# A nanobody against a bacterial carrier domain: side chains at the interface

A protein surface crowded with carboxylates poses a chemical problem. Charged groups are comfortable in water, so a binder that covers them must replace the hydrogen bonds it takes away, while finding enough nonpolar surface to pack against. Here the target was a carrier domain-containing protein from Streptomycetaceae (possibly a single domain of it), and the binder was a 121-residue nanobody.

Target sequence: MTTPTSTARILRGALAQAAGADPDTLPEDGHLEHDLGIDSLALHELVVGLEQQLTVTVPDEEVGRLATVADLRDLLARLGHPTGTDPE

Starting nanobody: QVQLQESGGGLVQAGGSLRLSCTYSGQSISDYNMGWFRQAPGKERETVATIGRSSGYTQYADAVKGRFTISRDNAKDTVYLEMNSLKPEDTAVYYCASFRRGGGRQVILNWGQGTQVTVSS

A model of the two together, with the target as the first chain:
Amino acid sequence: MTTPTSTARILRGALAQAAGADPDTLPEDGHLEHDLGIDSLALHELVVGLEQQLTVTVPDEEVGRLATVADLRDLLARLGHPTGTDPE
Amino acid sequence: QVQLQESGGGLVQAGGSLRLSCTYSGQSISDYNMGWFRQAPGKERETVATIGRSSGYTQYADAVKGRFTISRDNAKDTVYLEMNSLKPEDTAVYYCASFRRGGGRQVILNWGQGTQVTVSS
């Protein structure tokens, strides 16, 4: 069942994969590159994975504007996949 | 309203064992990082052990490594702290909490009420 909680889990997994890190050691907020170590190539791949898992399309222009984990959450919410009250 | 409730504290002699439990009444803990913290009189609250929500990665304070074990049972919405080889220095109120990692520190989201552990010499 796709719920705000399950979307939050999908996002956490995607961040961990993009960062190449155990999700339980990764900062849960902050700047994608500076705090999580996710560069622009890894971010592009992260977004492609989210598109597939959530059956959404993210325009390339939007990807270029993503800087923080909060930006990703806001984007997903705008695409109909809010993460809810999951503490991030 | 308190969302986390600890149990299992009490008085025990040095060298003894206790098992603390922490339950989340009416909600799932599977989406939370969980930890045990303690505060002795006149001291700052300190992290004892943590367990992550995704892989179950655990961390322990140096003072308890090898003696304490944190675990979680998501089906029962319960976190445990098995405390062995207890020392008088372990005397404290033990708190269960949920948290997130951010900014190089833990951010506590919810505290339990606490349970007293007293280790007699």

All structures and binding effects described here were computed, and none was measured. Residues are numbered sequentially along each chain, without an antibody numbering scheme. Replacements were always in the binder, and each mutant was made from and compared with the running best. At first that was the starting design, which had no reliable predicted placement on the target.

## The CDR1 and CDR2 loops

S54A, in CDR2, made predicted binding weaker. It removed the serine hydroxyl and left a methyl group. Neither version settled into a dependable pose, so no contact could explain the difference.

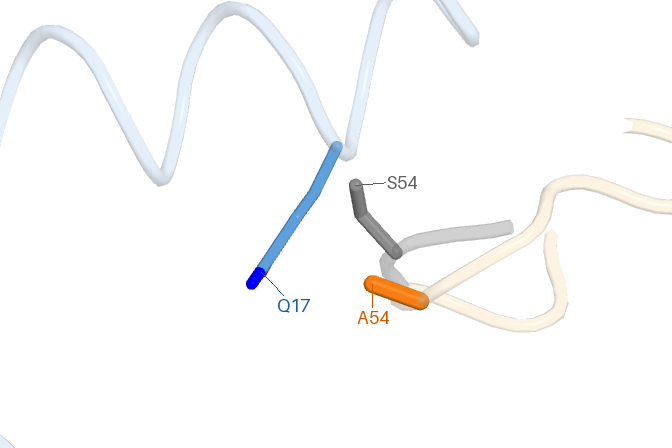
Close-up of S54A near target Q17, with the old side chain in gray, the new one in orange and target residues in blue. Each close-up shows one of several predicted models, with close polar atoms joined by dashes; a bond that most other predictions lack is treated as absent in the text.

With D31Q in CDR1 and R53H in CDR2, predicted affinity was lower. The pair removed a negative charge and traded a long cation for a mostly neutral ring. The placement stayed uncertain, and the two effects could not be separated.

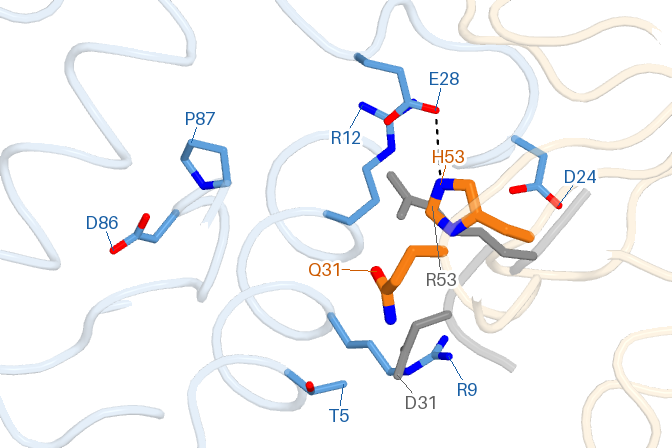
D31Q and R53H, with target residues including R9, R12, D24, E28 and D86.

N33L, in CDR1, was predicted to be deleterious. Leucine offered a hydrocarbon of about the same size as the asparagine amide, but there was no trustworthy interface in which to judge its fit.

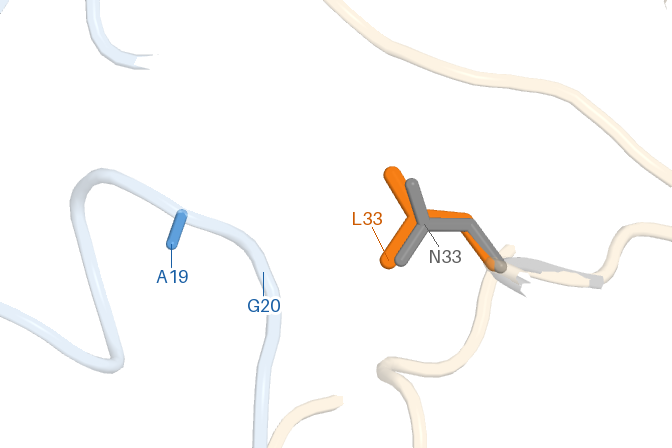
N33L, with target A19 and G20.

Computed binding went down when D31Y and Y32F were made together. This put two aromatic rings side by side in CDR1, without producing a well-defined complex.

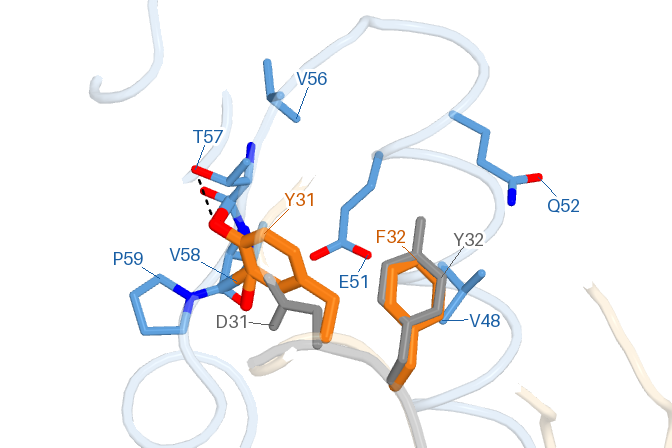
D31Y and Y32F, with target residues including V48, E51, Q52 and P59.

The S54D mutant was expected to be a weaker binder. An extra carboxylate might be unwelcome near an acidic target, but with the pose unresolved that remained a guess.

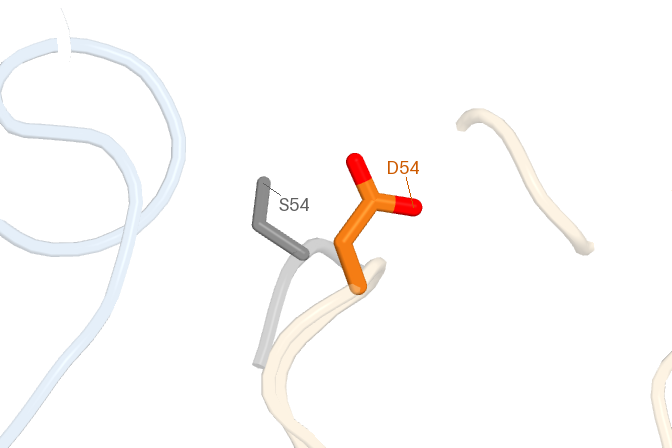
S54D, with no target residue close enough to be drawn.

Combining Y32L in CDR1 with Y57G in CDR2 gave lower predicted affinity. Two aromatic rings were lost, and again there were no reliable contacts to interpret.

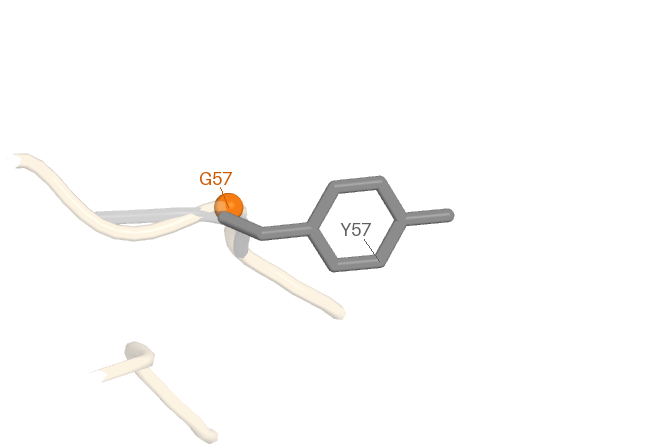
Y57G, with no target residue close enough to be drawn.

For S54G, predicted binding was weaker. Removing the side chain would have allowed the backbone more freedom, but the nanobody still found no definite position.

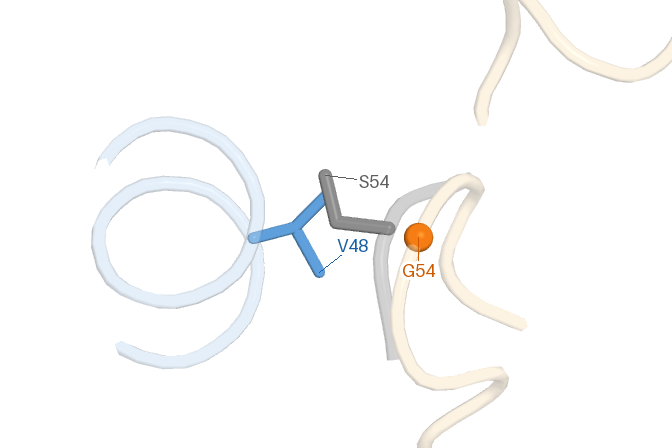
S54G, with target V48.

S54W was predicted to be beneficial, and this mutant became the running best. Where the serine version had lacked a credible pose, W54 packed against target A8, R9, R12, P23 and D24. It also formed a hydrogen bond to target E28, and others involving backbone atoms to R9 and D24.

Tryptophan has a broad face that can rest on a proline or along arginine side chains, plus a ring NH that can donate to a carboxylate. That combination probably supplied an anchor that serine, alanine, aspartate and glycine could not.

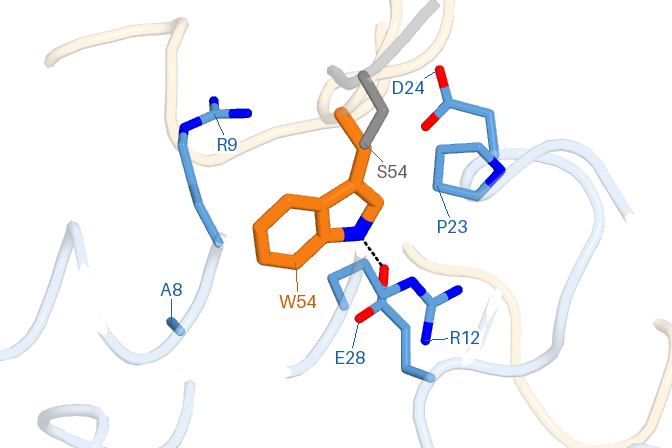
S54W, with target A8, R9, R12, P23, D24 and E28.

## CDR3 and the neighbouring loops

Computed binding went up sharply with D31Y in CDR1 and G103P in CDR3, and both were carried forward. Neither old residue had touched the target consistently. Now Y31 packed against target P87, and P103 against target P27 and D35. Binder R101 also gained packing on target P27 and a backbone-to-backbone hydrogen bond with E28.

Proline restricts the backbone, so it may have held CDR3 in a suitable shape, while tyrosine offered a ring to a target proline. Neither could be given sole credit. D31Y had earlier been part of an unfavorable pair, with a different partner and without W54, so context evidently mattered.

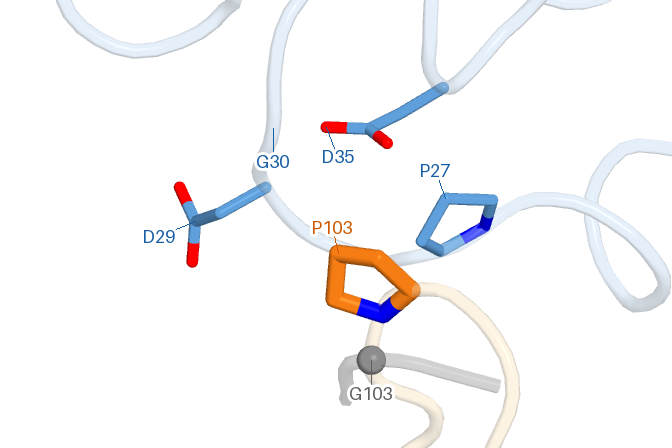
G103P, with target P27, D29, G30 and D35.

W54E made predicted affinity much lower, and the running best was unchanged. The tryptophan had packed on target A8, R9, R12 and P23 and hydrogen-bonded to E28, whereas the glutamate mutant had no reliable pose. Although two target arginines lay nearby, so did D24 and E28. Glutamate probably lost the broad packing surface and added repulsion.

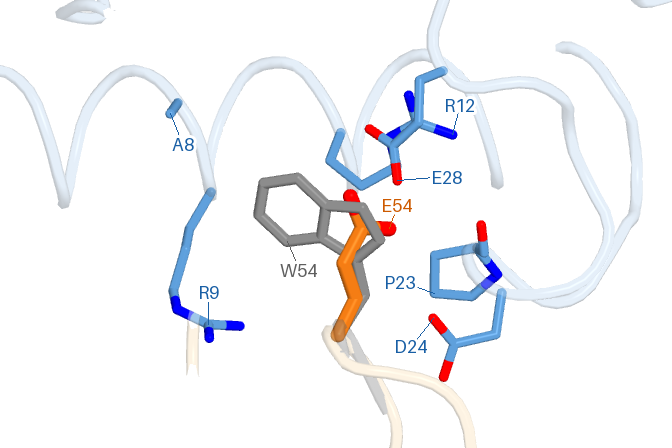
W54E, with target A8, R9, R12, P23, D24 and E28.

The CDR3 pair R101F and G102S was predicted to be strongly deleterious. R101 had packed on target T25 and P27 and hydrogen-bonded to the backbone of D24. F101 kept only the backbone-to-backbone bond with E28, and binder W54 lost its own hydrogen bond to that residue. S102, like the glycine, merely grazed target P27. The contact changes pointed toward position 101, although this pair alone could not establish that.

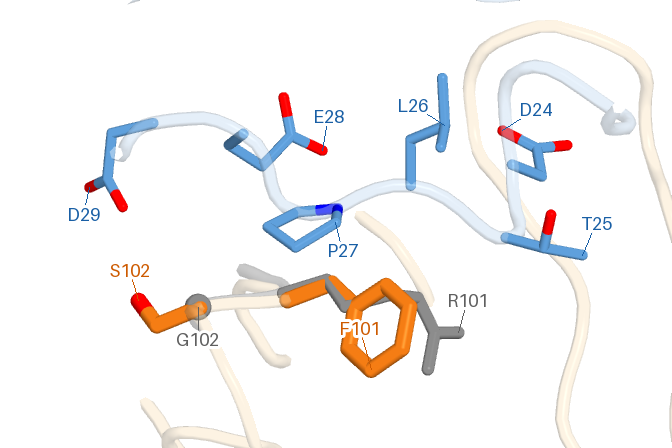
R101F and G102S, with target residues D24 through D29.

R101L left predicted binding about the same, so arginine stayed. Leucine preserved the packing on target T25 and the backbone bond with E28, while giving up P27 and the hydrogen bond to D24. A positive charge therefore seemed dispensable here, and an aliphatic chain against T25 may have been enough.

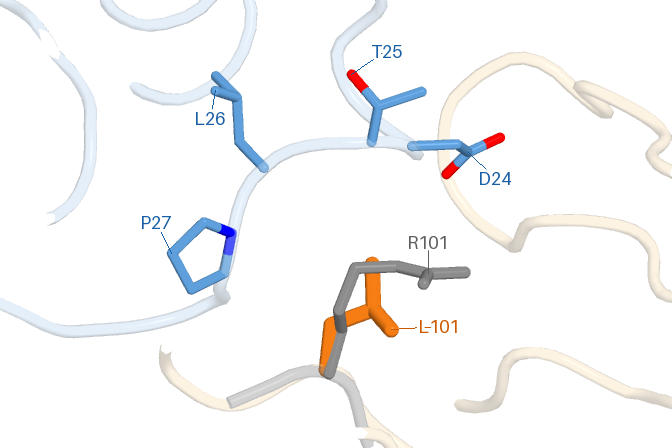
R101L, with target D24, T25, L26 and P27.

## The edges of the CDR1 and CDR2 footprint

Y57L was predicted to be neutral and was not adopted. Tyrosine had lain against target D22, D24 and T25, and leucine retained the first two, along with the backbone hydrogen bond to D24. The ring and its reach to T25 apparently added little.

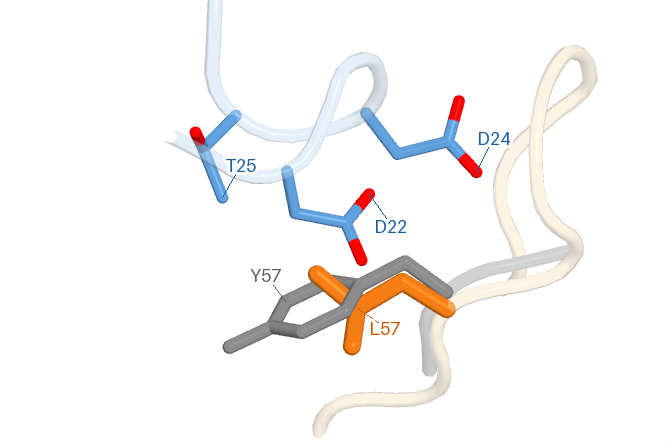
Y57L, with target D22, D24 and T25.

Computed binding hardly moved with Y31F, and tyrosine was retained. Both rings packed on target P87, which suggested that the hydroxyl contributed little to this contact.

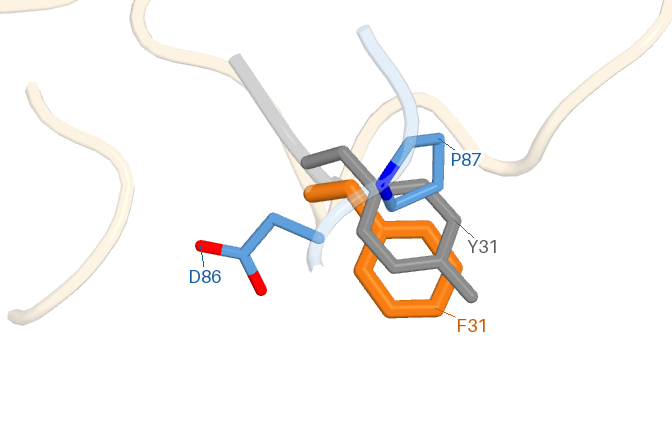
Y31F, with target D86 and P87.

The mutant carrying G52W and Y57F in CDR2 was expected to be a much weaker binder. G52 had only brushed target D24, while Y57 had packed on D22, D24 and T25. After the replacements, the complex could no longer be placed with confidence. Since position 57 had tolerated leucine, crowding by a tryptophan in a glycine's space was the likelier cause, but neither replacement was tested alone.

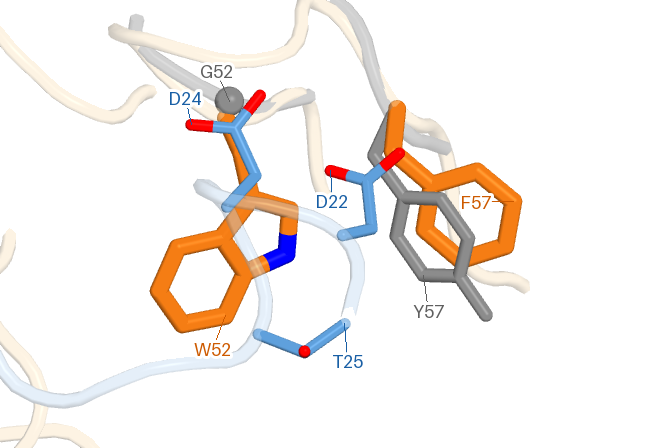
G52W and Y57F, with target D22, D24 and T25.

## CDR3 and CDR2 along the acidic stretch

With R101F alone, predicted affinity was far lower, so this replacement did not need G102S to do harm. Phenylalanine kept the backbone bond with target E28 and packed on D24, but lost arginine's hydrogen bond to D24 and its packing on T25 and P27. Leucine had also lost that hydrogen bond and P27 at no clear cost. The likelier problem was a rigid ring that could not lie against T25 as the two aliphatic chains did.

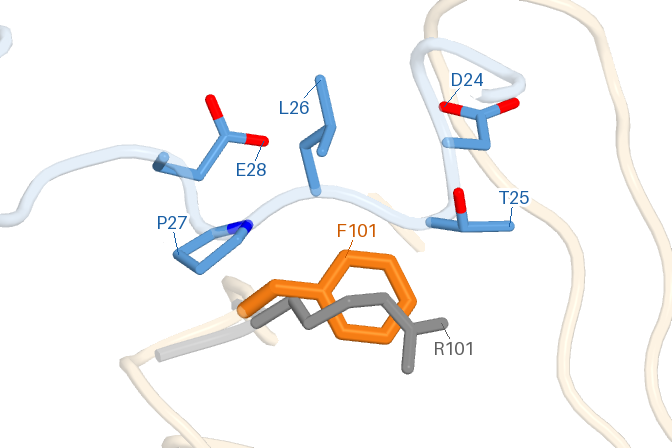
R101F, with target residues D24 through E28.

Predicted binding was stronger with G102R, which joined the running best. Glycine had made only glancing contact with target P27, whereas arginine formed a salt bridge with D29. Binder R100 also gained a hydrogen bond to the backbone of target P87. The long, positive side chain probably helped by reaching a carboxylate that glycine could not engage.

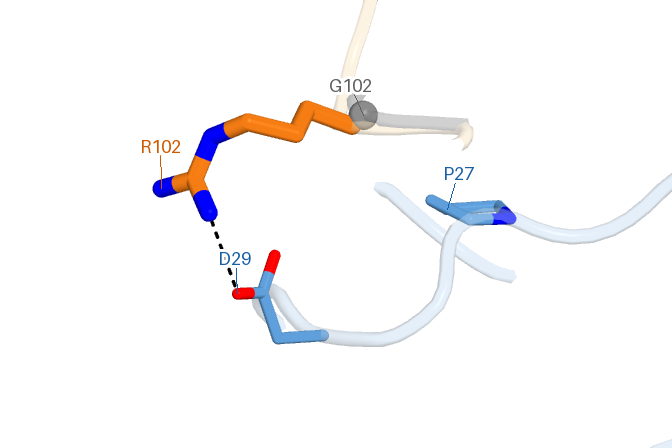
G102R, with target P27 and D29.

R53I in CDR2 together with R100F in CDR3 sent computed binding steeply down, and neither was kept. R53 had formed salt bridges with target E28 and D86 and a backbone hydrogen bond to D24. R100 had packed on D86 and hydrogen-bonded to the backbone of P87. The mutant had no dependable pose. Two hydrophobic residues plausibly left the acidic patch without partners, though the share of each was unknown.

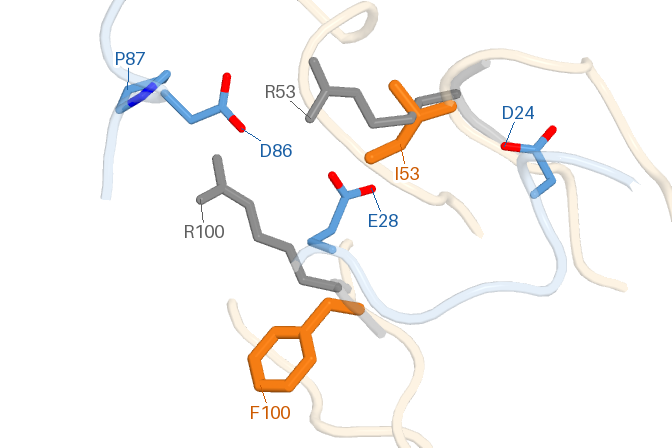
R53I and R100F, with target D24, E28, D86 and P87.

W54P was predicted to be highly deleterious and was discarded. The tryptophan's packing on target A8, R9, R12 and P23 and its hydrogen bonds gave way to an uncertain placement. Proline has a small ring and no NH donor, so it probably could replace neither kind of contact.

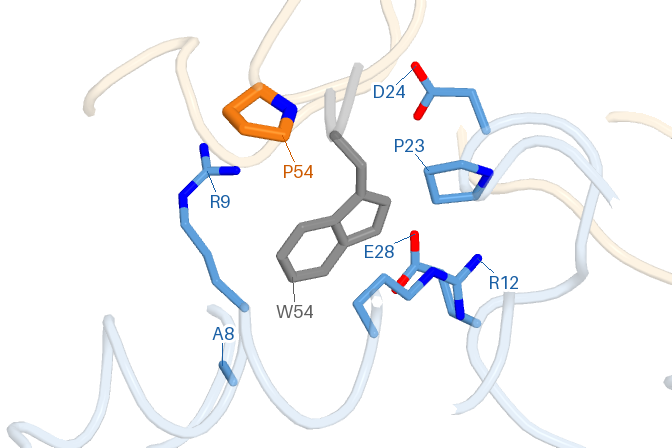
W54P, with target A8, R9, R12, P23, D24 and E28.

## What the target wants from a binder

The best design overall carried D31Y, S54W, G102R and G103P. It had a confidently modelled interface, and its predicted binding was far stronger than that of the starting nanobody.

Final sequence: QVQLQESGGGLVQAGGSLRLSCTYSGQSISYYNMGWFRQAPGKERETVATIGRWSGYTQYADAVKGRFTISRDNAKDTVYLEMNSLKPEDTAVYYCASFRRRPGRQVILNWGQGTQVTVSS

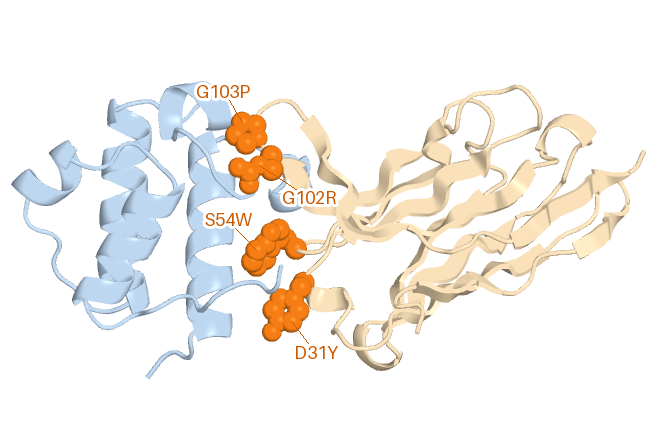
The whole final complex, with the target in pale blue, the binder in pale orange and the side chains that differ from the start as orange spheres.

Above all, the predictions favored tryptophan at binder position 54, packed among target A8, R9, R12 and P23 and hydrogen-bonded to E28. Beside it, binder residues 53 through 57 surrounded target D24 with backbone hydrogen bonds, and S55 also bonded to D22.

The target's carboxylates were well matched by binder arginines: R53 for E28 and D86, R102 for D29, and R100 against D86 and the backbone of P87. Binder position 101 made a backbone bond with target E28 and accepted arginine or leucine against T25. Rings suited the target's prolines, with tyrosine or phenylalanine at binder position 31 against P87, and binder P103 against P27, although those two positions improved the prediction only as a tested pair. Binder position 57 accepted tyrosine or leucine.

The predictions argued against small, acidic or proline residues at binder position 54 and phenylalanine at 101. They also disfavored making 53 and 100 hydrophobic together, and introducing tryptophan at 52 along with phenylalanine at 57.